# Substitutions in a minibinder against a Myxococcus Imm30 family immunity protein

The target, an Imm30 family immunity protein from an unclassified Myxococcus (possibly one domain of it): MGTEEAVRVLLESRLMRKREEVVRFEGALEFLSSASDAEAHLVEMHLAFDDAARHLEVMHGLVHLLESFDVAAQVRAFVEVLDRLCVQAPEWTKTLLFRLLGDELASAELRRALRSGSSSSLDAAKRVLAQVVSVDDAAFAADAKQVLDALE

The starting binder, 92 residues long: SLLREFMELIYKQYDRYVKEFREYGKEVFRFFIRLNRAYRELLEEIDDDDDEEEAVRRLAKFIREEAPEGRLGRLLLELLAEAREALAERLR

Structure prediction before any mutation:
């Protein structure tokens, strides 16, 4: 299995409606965890998130995989795809954002990437951060508001 | 289900340790792949409420027994303890 094939397997099996799809998705995650060229596919890996996925624990495996790469690389890929991701997987987008906000280094990288990124990524970030600010978890709401205010 | 709530609390407590866990990279990933499989197997075995409490105990035991030696293991055991405390608070 090559890295491009592993990413294709993630995308094709992401709904995990059958046990076979769970096995394939996890197998692709494990392959990508060992592949030396996997970092080049971080954008495509983000596109495997889907709110319709039947196994949330397996999708958290994808979160853990992404977090195992260099934090700046993870954040740049997230920002690059953010305008698409917030439409196709809004709840996973919020989850990923929560994780970045809880890490001071990742949060700093996020602000840097948004300042240098596209206007569509910045607009998407503002929408998602506004949703997070309205969440009943006061700690994350405060972090999100701080970032949102910094982006004006 | 109680087991699902417990797993959700594990992921919530994970958020507090993301910075530390990044230092261990793929080792953290591999541990959670095994944990996710154990969780899924236990979830399939549940028939009634007594099975729910036993499943939580078995998942907690899995974490204690599978936690690696050293700092990463201690972080995982701290995470486990916090998730168990949070679950107990919800049940009261």
């Amino acid at each position: 299995m090559g890295t491009e094939e592993a990413v294709r397997v993630l995308l094709e099996s992401r709904l995990m409606r059958k046990r076979e799809e769970v096995v394939r998705f996890e197998g692709a995650l494990e392959f990508l965890s060992s592949a030396s060229d996997a970092e080049a596919h971080l954008v495509e890996m983000h596109l495997a998130f889907d709110d319709a996925a039947r196994h949330l624990e397996v999708m958290h495996g994808l979160v853990h995989l992404l977090e195992s790469f260099d934090v700046a690389a993870q954040v740049r890929a997230f920002v690059e795809v953010l305008d698409r991701l917030c439409v196709q997987a809004p709840e996973w987008t919020k989850t990923l954002l929560f994780r970045l906000l809880g890490d001071e280094l990742a949060s700093a990288e996020l602000r840097r990437a948004l300042r240098s990124g596209s206007s569509s990524s910045l607009d998407a970030a503002k929408r998602v951060l506004a949703q997070v600010v309205s969440v009943d978890d006061a700690a994350f709401a405060a972090d999100a508001k701080q970032v949102l205010d910094a982006l004006e | 289900s109680l087991l699902r709530e417990f797993m959700e609390l594990i992921y919530k407590q994970y958020d507090r340790y993301v910075k530390e866990f990044r230092e261990y990279g793929k080792e953290v990933f591999r541990f959670f792949i095994r944990l996710n499989r154990a969780y899924r197997e236990l979830l399939e075995e549940i028939d009634d409420d007594d099975d729910e409490e036993e499943a939580v105990r078995r998942l907690a035991k899995f974490i204690r027994e599978e936690a690696p030696e050293g700092r990463l293991g201690r972080l995982l055991l701290e995470l486990l303890a916090e998730a168990r405390e949070a679950l107990a608070e919800r049940l009261r």

The site was mostly helical. Binder helix 1 lay against the target's His60, His64, Arg99 and Asp103, while helix 2 ran from target Ser68 past Leu29, Leu65 and Glu57 to Glu26 and Arg19.

All structures and effects here came from computational prediction, not measurement. Each mutant was compared with the parent sequence, the best design up to that point. Substitutions always refer to the binder.

## Y39N+E44Y

This mutant was expected to be a much weaker binder. On helix 2, Tyr39 had packed against target Glu57 and Glu44 had formed a salt bridge with target Arg19. The short Asn39 and uncharged Tyr44 only grazed those partners, losses that probably outweighed a new hydrogen bond from binder Tyr14 to target Glu67.

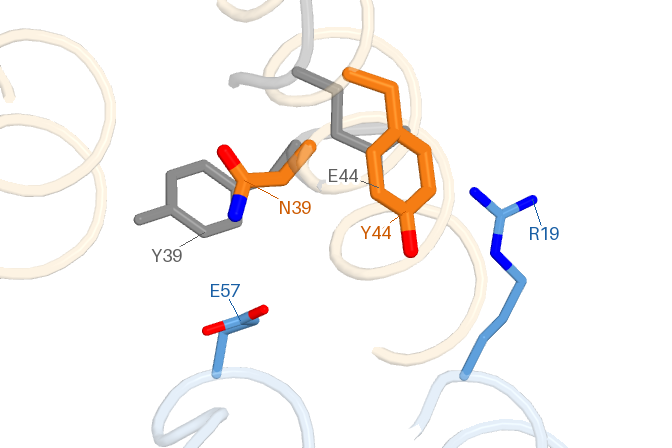
Y39N and E44Y beside target Arg19 and Glu57, with old side chains gray, new ones orange and target residues blue. Dashes in these pictures mark polar contacts in a single prediction; some don't hold up in repeat predictions, and the text doesn't count them.

## F32L+Y39F

A weaker binder was expected from this pair. Leu32 still packed against target His64, and Phe39, lacking only tyrosine's hydroxyl, still met target Glu57. The contacts did not explain the decline.

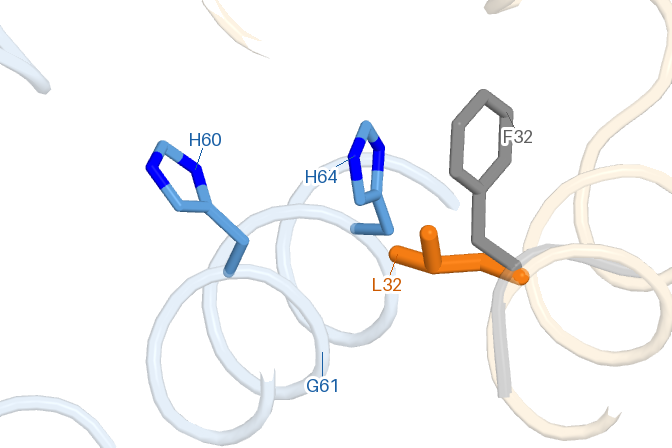
F32L near target His60, Gly61 and His64.

## R22N+F32Q

The expected result was a far weaker binder. Arg22, on helix 1, had packed against target Val71, hydrogen-bonded to Gln74 and paired with Asp103. Asn22 lacked the reach and charge to replace it, a plausible cause of the drop. However, Gln32 also put a polar group against target His64, and binder Tyr14 lost its hydrogen bond there.

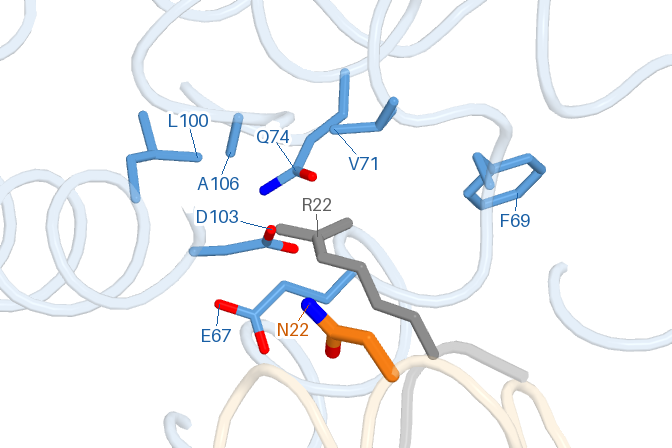
R22N among target Glu67, Val71, Gln74 and Asp103.

## Y11L+F32A

This mutant was expected to be a stronger binder and became the parent sequence. Tyr11 had rested on target His60 and His64, whereas Leu11 met Leu56, Glu57 and His60. Ala32 kept its contact with target His64, which binder Val28 now joined, although binder Tyr14 lost its hydrogen bond to it. Removing two aromatic rings may have let the helices settle around the histidines, but neither substitution could be credited alone.

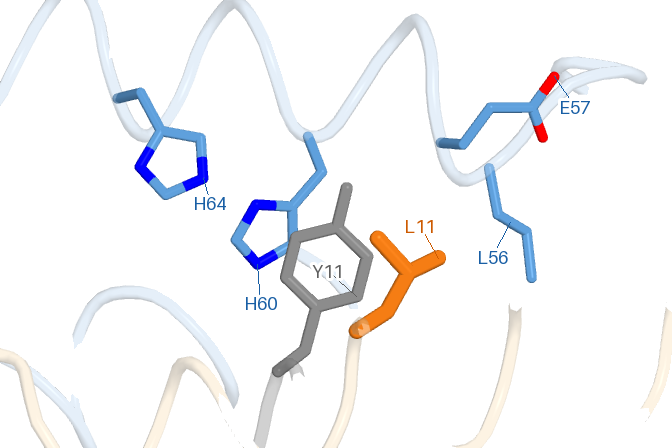
Y11L beside target Leu56, Glu57, His60 and His64.

## Y14T+R57E

Expected to be a stronger binder, this mutant became the new parent sequence. Tyr14 had packed against target His60 and His64. The smaller Thr14 kept the His64 contact and hydrogen-bonded to target Arg99, while binder Val18 gained packing against target Glu67. Binder position 57, on helix 3, made no steady target contact with either side chain, so Thr14 seemed the likelier contributor.

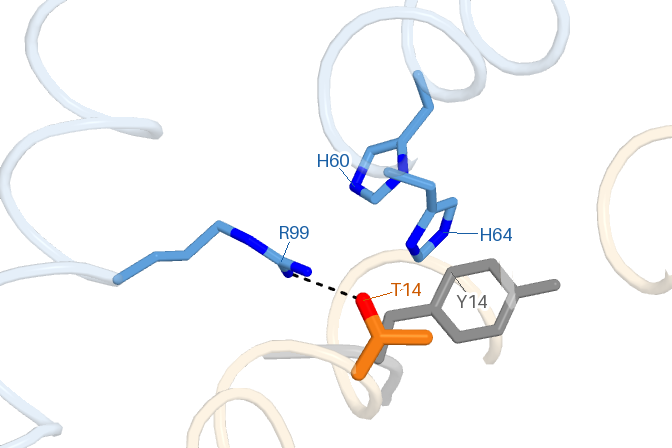
Y14T with target His60, His64 and Arg99.

## V18F+R40K

Here a weaker binder was expected. Phe18 retained valine's contacts with target Glu67 and Arg99 and extended to Leu100, Asp103 and Ala106. Lys40 kept the salt bridge to target Glu26 but lost the packing against Val22, and the bridges from binder Arg37 to Glu26 and binder Glu44 to Arg19 disappeared. The added bulk on helix 1 may have come at the expense of helix 2.

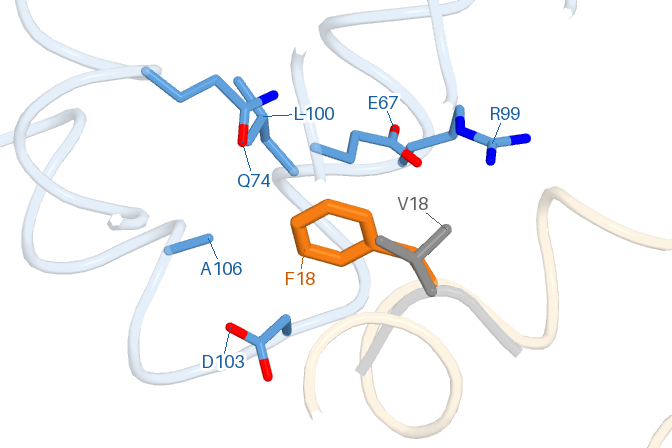
V18F among target Glu67, Arg99, Leu100, Asp103 and Ala106.

## G25R+F29V

These substitutions were expected to give a much weaker binder. Phe29 had nestled among target Leu29, Glu30, Ser33, Gly61, His64 and Leu65, while Val29 reached only His64 and Ser68. In the binder's loop, Arg25 packed against target Ser68 and hydrogen-bonded to the Phe69 backbone, but the pose shifted and binder Thr14 lost its bond to target Arg99. Valine was probably too small to anchor helix 2, though replacing the flexible glycine may also have mattered.

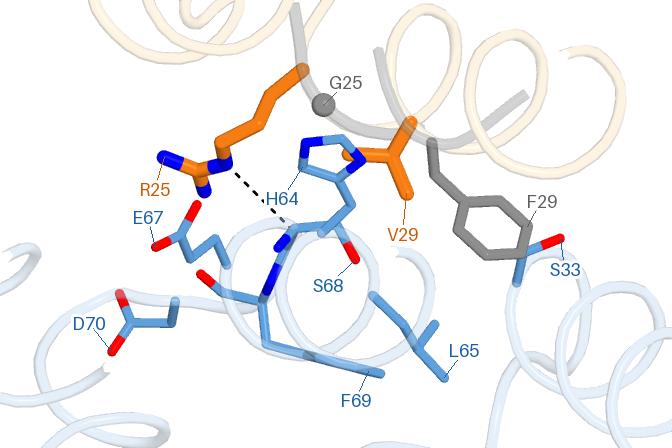
G25R and F29V near target Ser33, His64, Leu65, Ser68 and Phe69.

## R22L+Y39N

A far weaker binder was expected, and no reliable bound arrangement emerged. Leucine could not supply Arg22's polar interactions with target Gln74 and Asp103, and asparagine offered less surface than Tyr39 for target Glu57. Both positions had figured in earlier large losses.

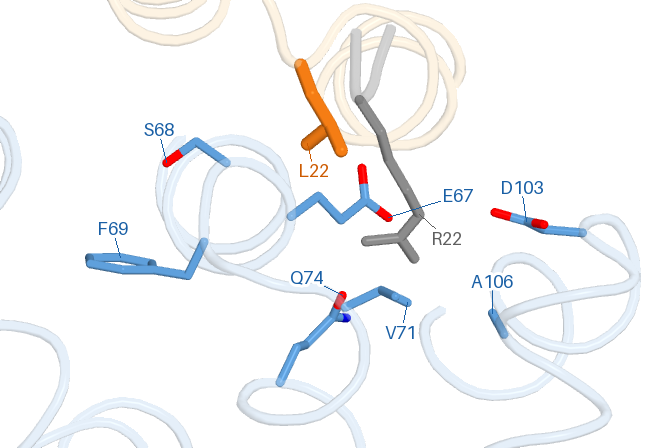
R22L laid onto the parent's pose, near target Val71, Gln74 and Asp103.

## E23K+V28T

This mutant was expected to be about as strong a binder as the parent sequence, which was retained. Position 23 had no steady target contact with either charge. Thr28 merely brushed target His64, suggesting that Val28's packing there contributed little.

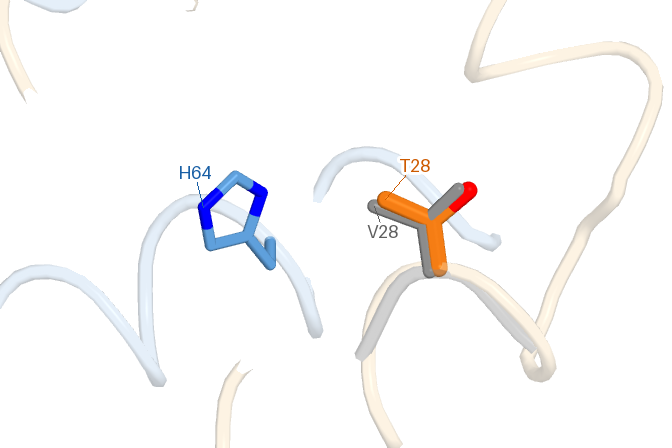
V28T beside target His64.

## L11Q+K26L

Expected binding strength was essentially unchanged. Gln11 preserved the packing against target Glu57 and His60 and added a hydrogen bond to the Glu57 backbone. Leu26 still met target Ser33 and Ser68 but lost lysine's Ser68 hydrogen bond and Leu65 contact. Gains and losses may have cancelled, or both may have been small.

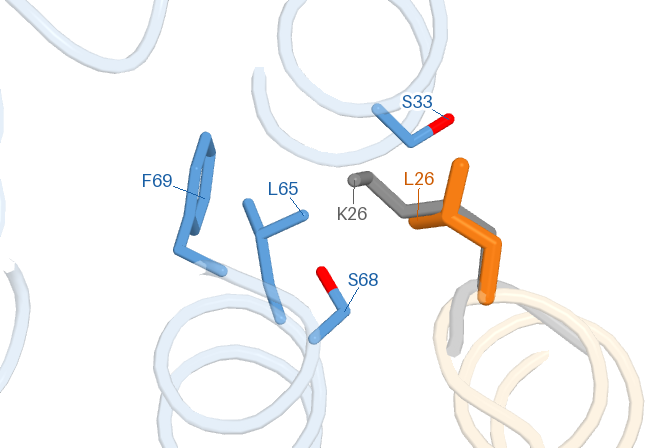
K26L with target Ser33, Leu65, Ser68 and Phe69.

## Y17H+V18A

Neither a stronger nor a weaker binder was expected. Position 17 made no steady target contact before or after. Ala18 lost target Glu67 but kept Arg99, which also gained a hydrogen bond from binder Thr14's backbone and packing from binder Asp15, perhaps in compensation.

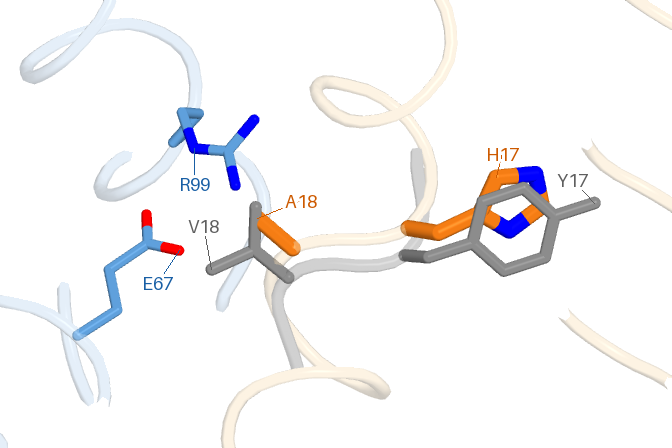
Y17H and V18A with target Glu67 and Arg99.

## E8D+E44L

The pair left expected binding about the same. Glu8 had only skimmed target Leu56, and Asp8 made no steady contact. Leu44 gave up the salt bridge to target Arg19, so that bridge appeared dispensable. This pointed toward Y39N in the earlier Y39N+E44Y loss, although a tyrosine at 44 could have carried its own cost.

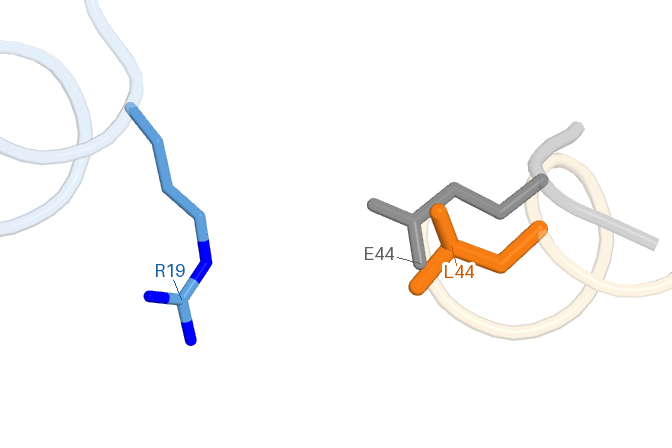
E44L near target Arg19.

## V18A+R90E

This mutant was expected to be an equally strong binder. Ala18 again lost target Glu67 while its neighbors added contacts with target Arg99. Position 90, on helix 4, had no steady target contact as either residue. Valine thus seemed unnecessary at 18.

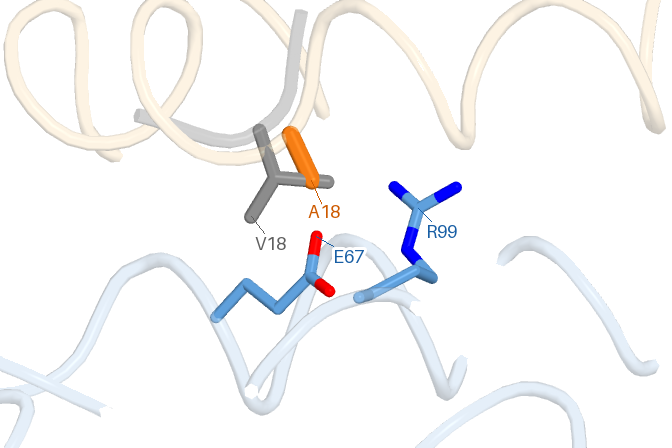
V18A beside target Glu67 and Arg99.

## F29K+N36W

The mutant was expected to be a much weaker binder and had no dependable docked structure. Lys29 put a charge in place of the ring that had packed against target Leu29 and Leu65. Bulky Trp36 replaced an asparagine that had hydrogen-bonded to the backbone of target Glu57. Either could have disrupted the interface.

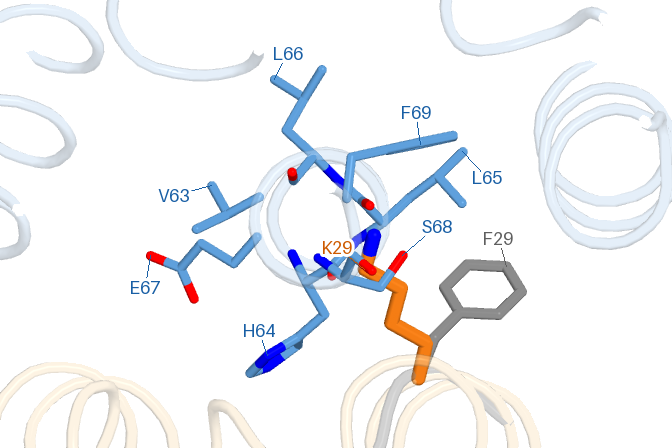
F29K laid onto the parent's pose, near target His64, Leu65 and Ser68.

## E8L+R37E

No real change in binding strength was expected. Leu8 packed against target Leu56, while Glu37 replaced salt bridges to target Glu26 and Glu30 with nearby like charges. Either the new hydrophobic contact offset the repulsion, or those bridges mattered little.

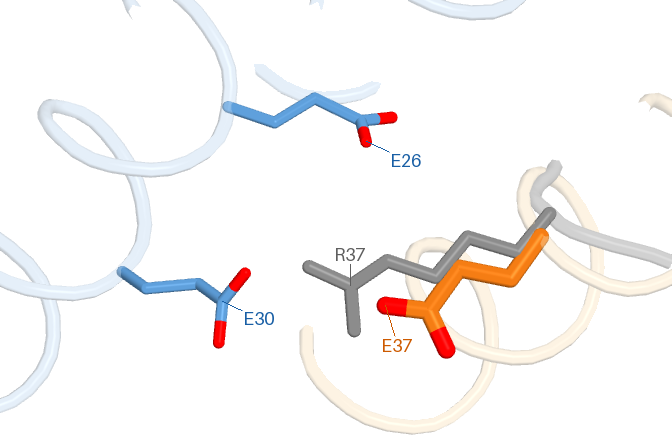
R37E facing target Glu26 and Glu30.

## K12E+D47L

A binder of similar strength was expected. Lys12 had scarcely reached target Phe98, and Glu12 made no steady contact. Loop position 47 had none before or after, so there was little to lose.

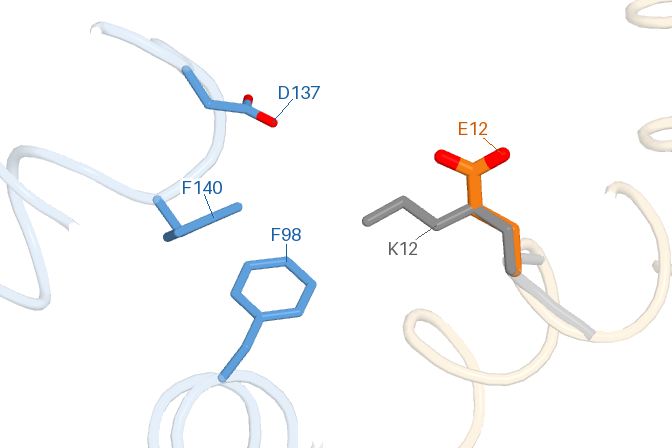
K12E near target Phe98, Asp137 and Phe140.

## L11E+T14Y

This combination was expected to be a weaker binder. Restoring Tyr14 kept the packing against target His64 but removed the hydrogen bond to Arg99, and binder Val18 lost target Glu67, reversing the gains seen with threonine. Glu11 still packed against target Glu57 and His60, though its negative charge beside Glu57 may have added to the cost.

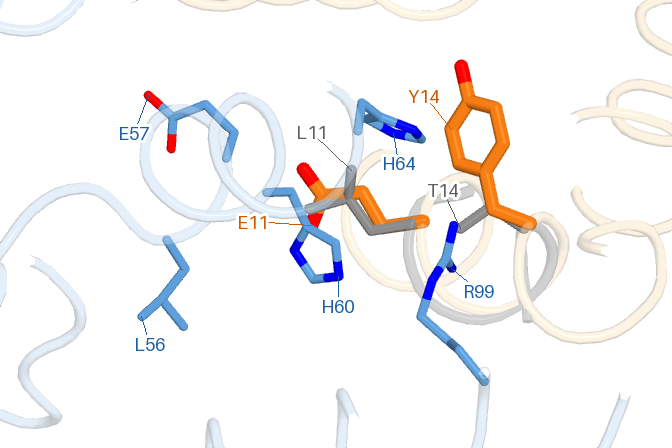
L11E and T14Y with target Leu56, Glu57, His60, His64 and Arg99.

## K12R+R40W

The mutant was expected to be comparable to the parent sequence as a binder. Arg12 made no steady target contact. Trp40 lost the salt bridge to target Glu26 but kept the Val22 packing, reached His55 and hydrogen-bonded to Glu57, while binder Asn36 bonded to Glu26. A positive charge at 40 therefore seemed replaceable.

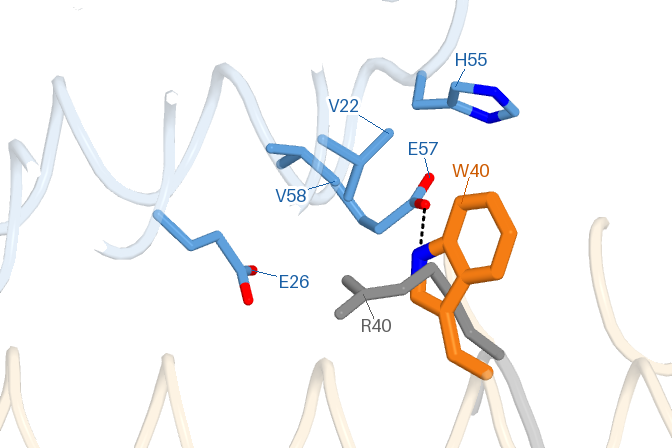
R40W among target Val22, Glu26, His55 and Glu57.

## The final design and what the target wants

The best design carried Y11L+Y14T+F32A+R57E and was expected to be a far stronger binder than the start, with a confidently predicted interface.

Its sequence: SLLREFMELILKQTDRYVKEFREYGKEVFRFAIRLNRAYRELLEEIDDDDDEEEAVERLAKFIREEAPEGRLGRLLLELLAEAREALAERLR

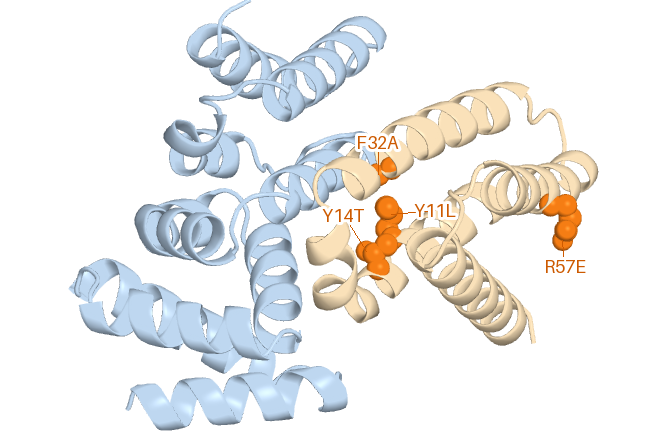
The final complex, with the target pale blue, the binder pale orange and side chains that differ from the start as orange spheres.

The predictions favored keeping three large binder side chains: aromatic Phe29 against target Leu29, His64 and Leu65; long, positive Arg22 reaching target Gln74 and Asp103; and Tyr39 over target Glu57. Every mutant that changed one fared worse, although each also carried another substitution.

Around target His60 and His64, they favored smaller residues over aromatic rings: leucine or uncharged glutamine at binder position 11, alanine at 32, and threonine at 14, where it could hydrogen-bond to target Arg99. Position 18 accepted valine or alanine, position 40 accepted arginine or tryptophan, both of which covered target Val22, and the salt bridges from 37 and 44 appeared negotiable.

The predictions argued against shrinking or charging position 29, shortening 22 or 39, and placing bulky rings at 14 or 18. Replacing the binder's Gly25 or Asn36 also deserved caution, since each was changed only in a mutant expected to bind much more weakly.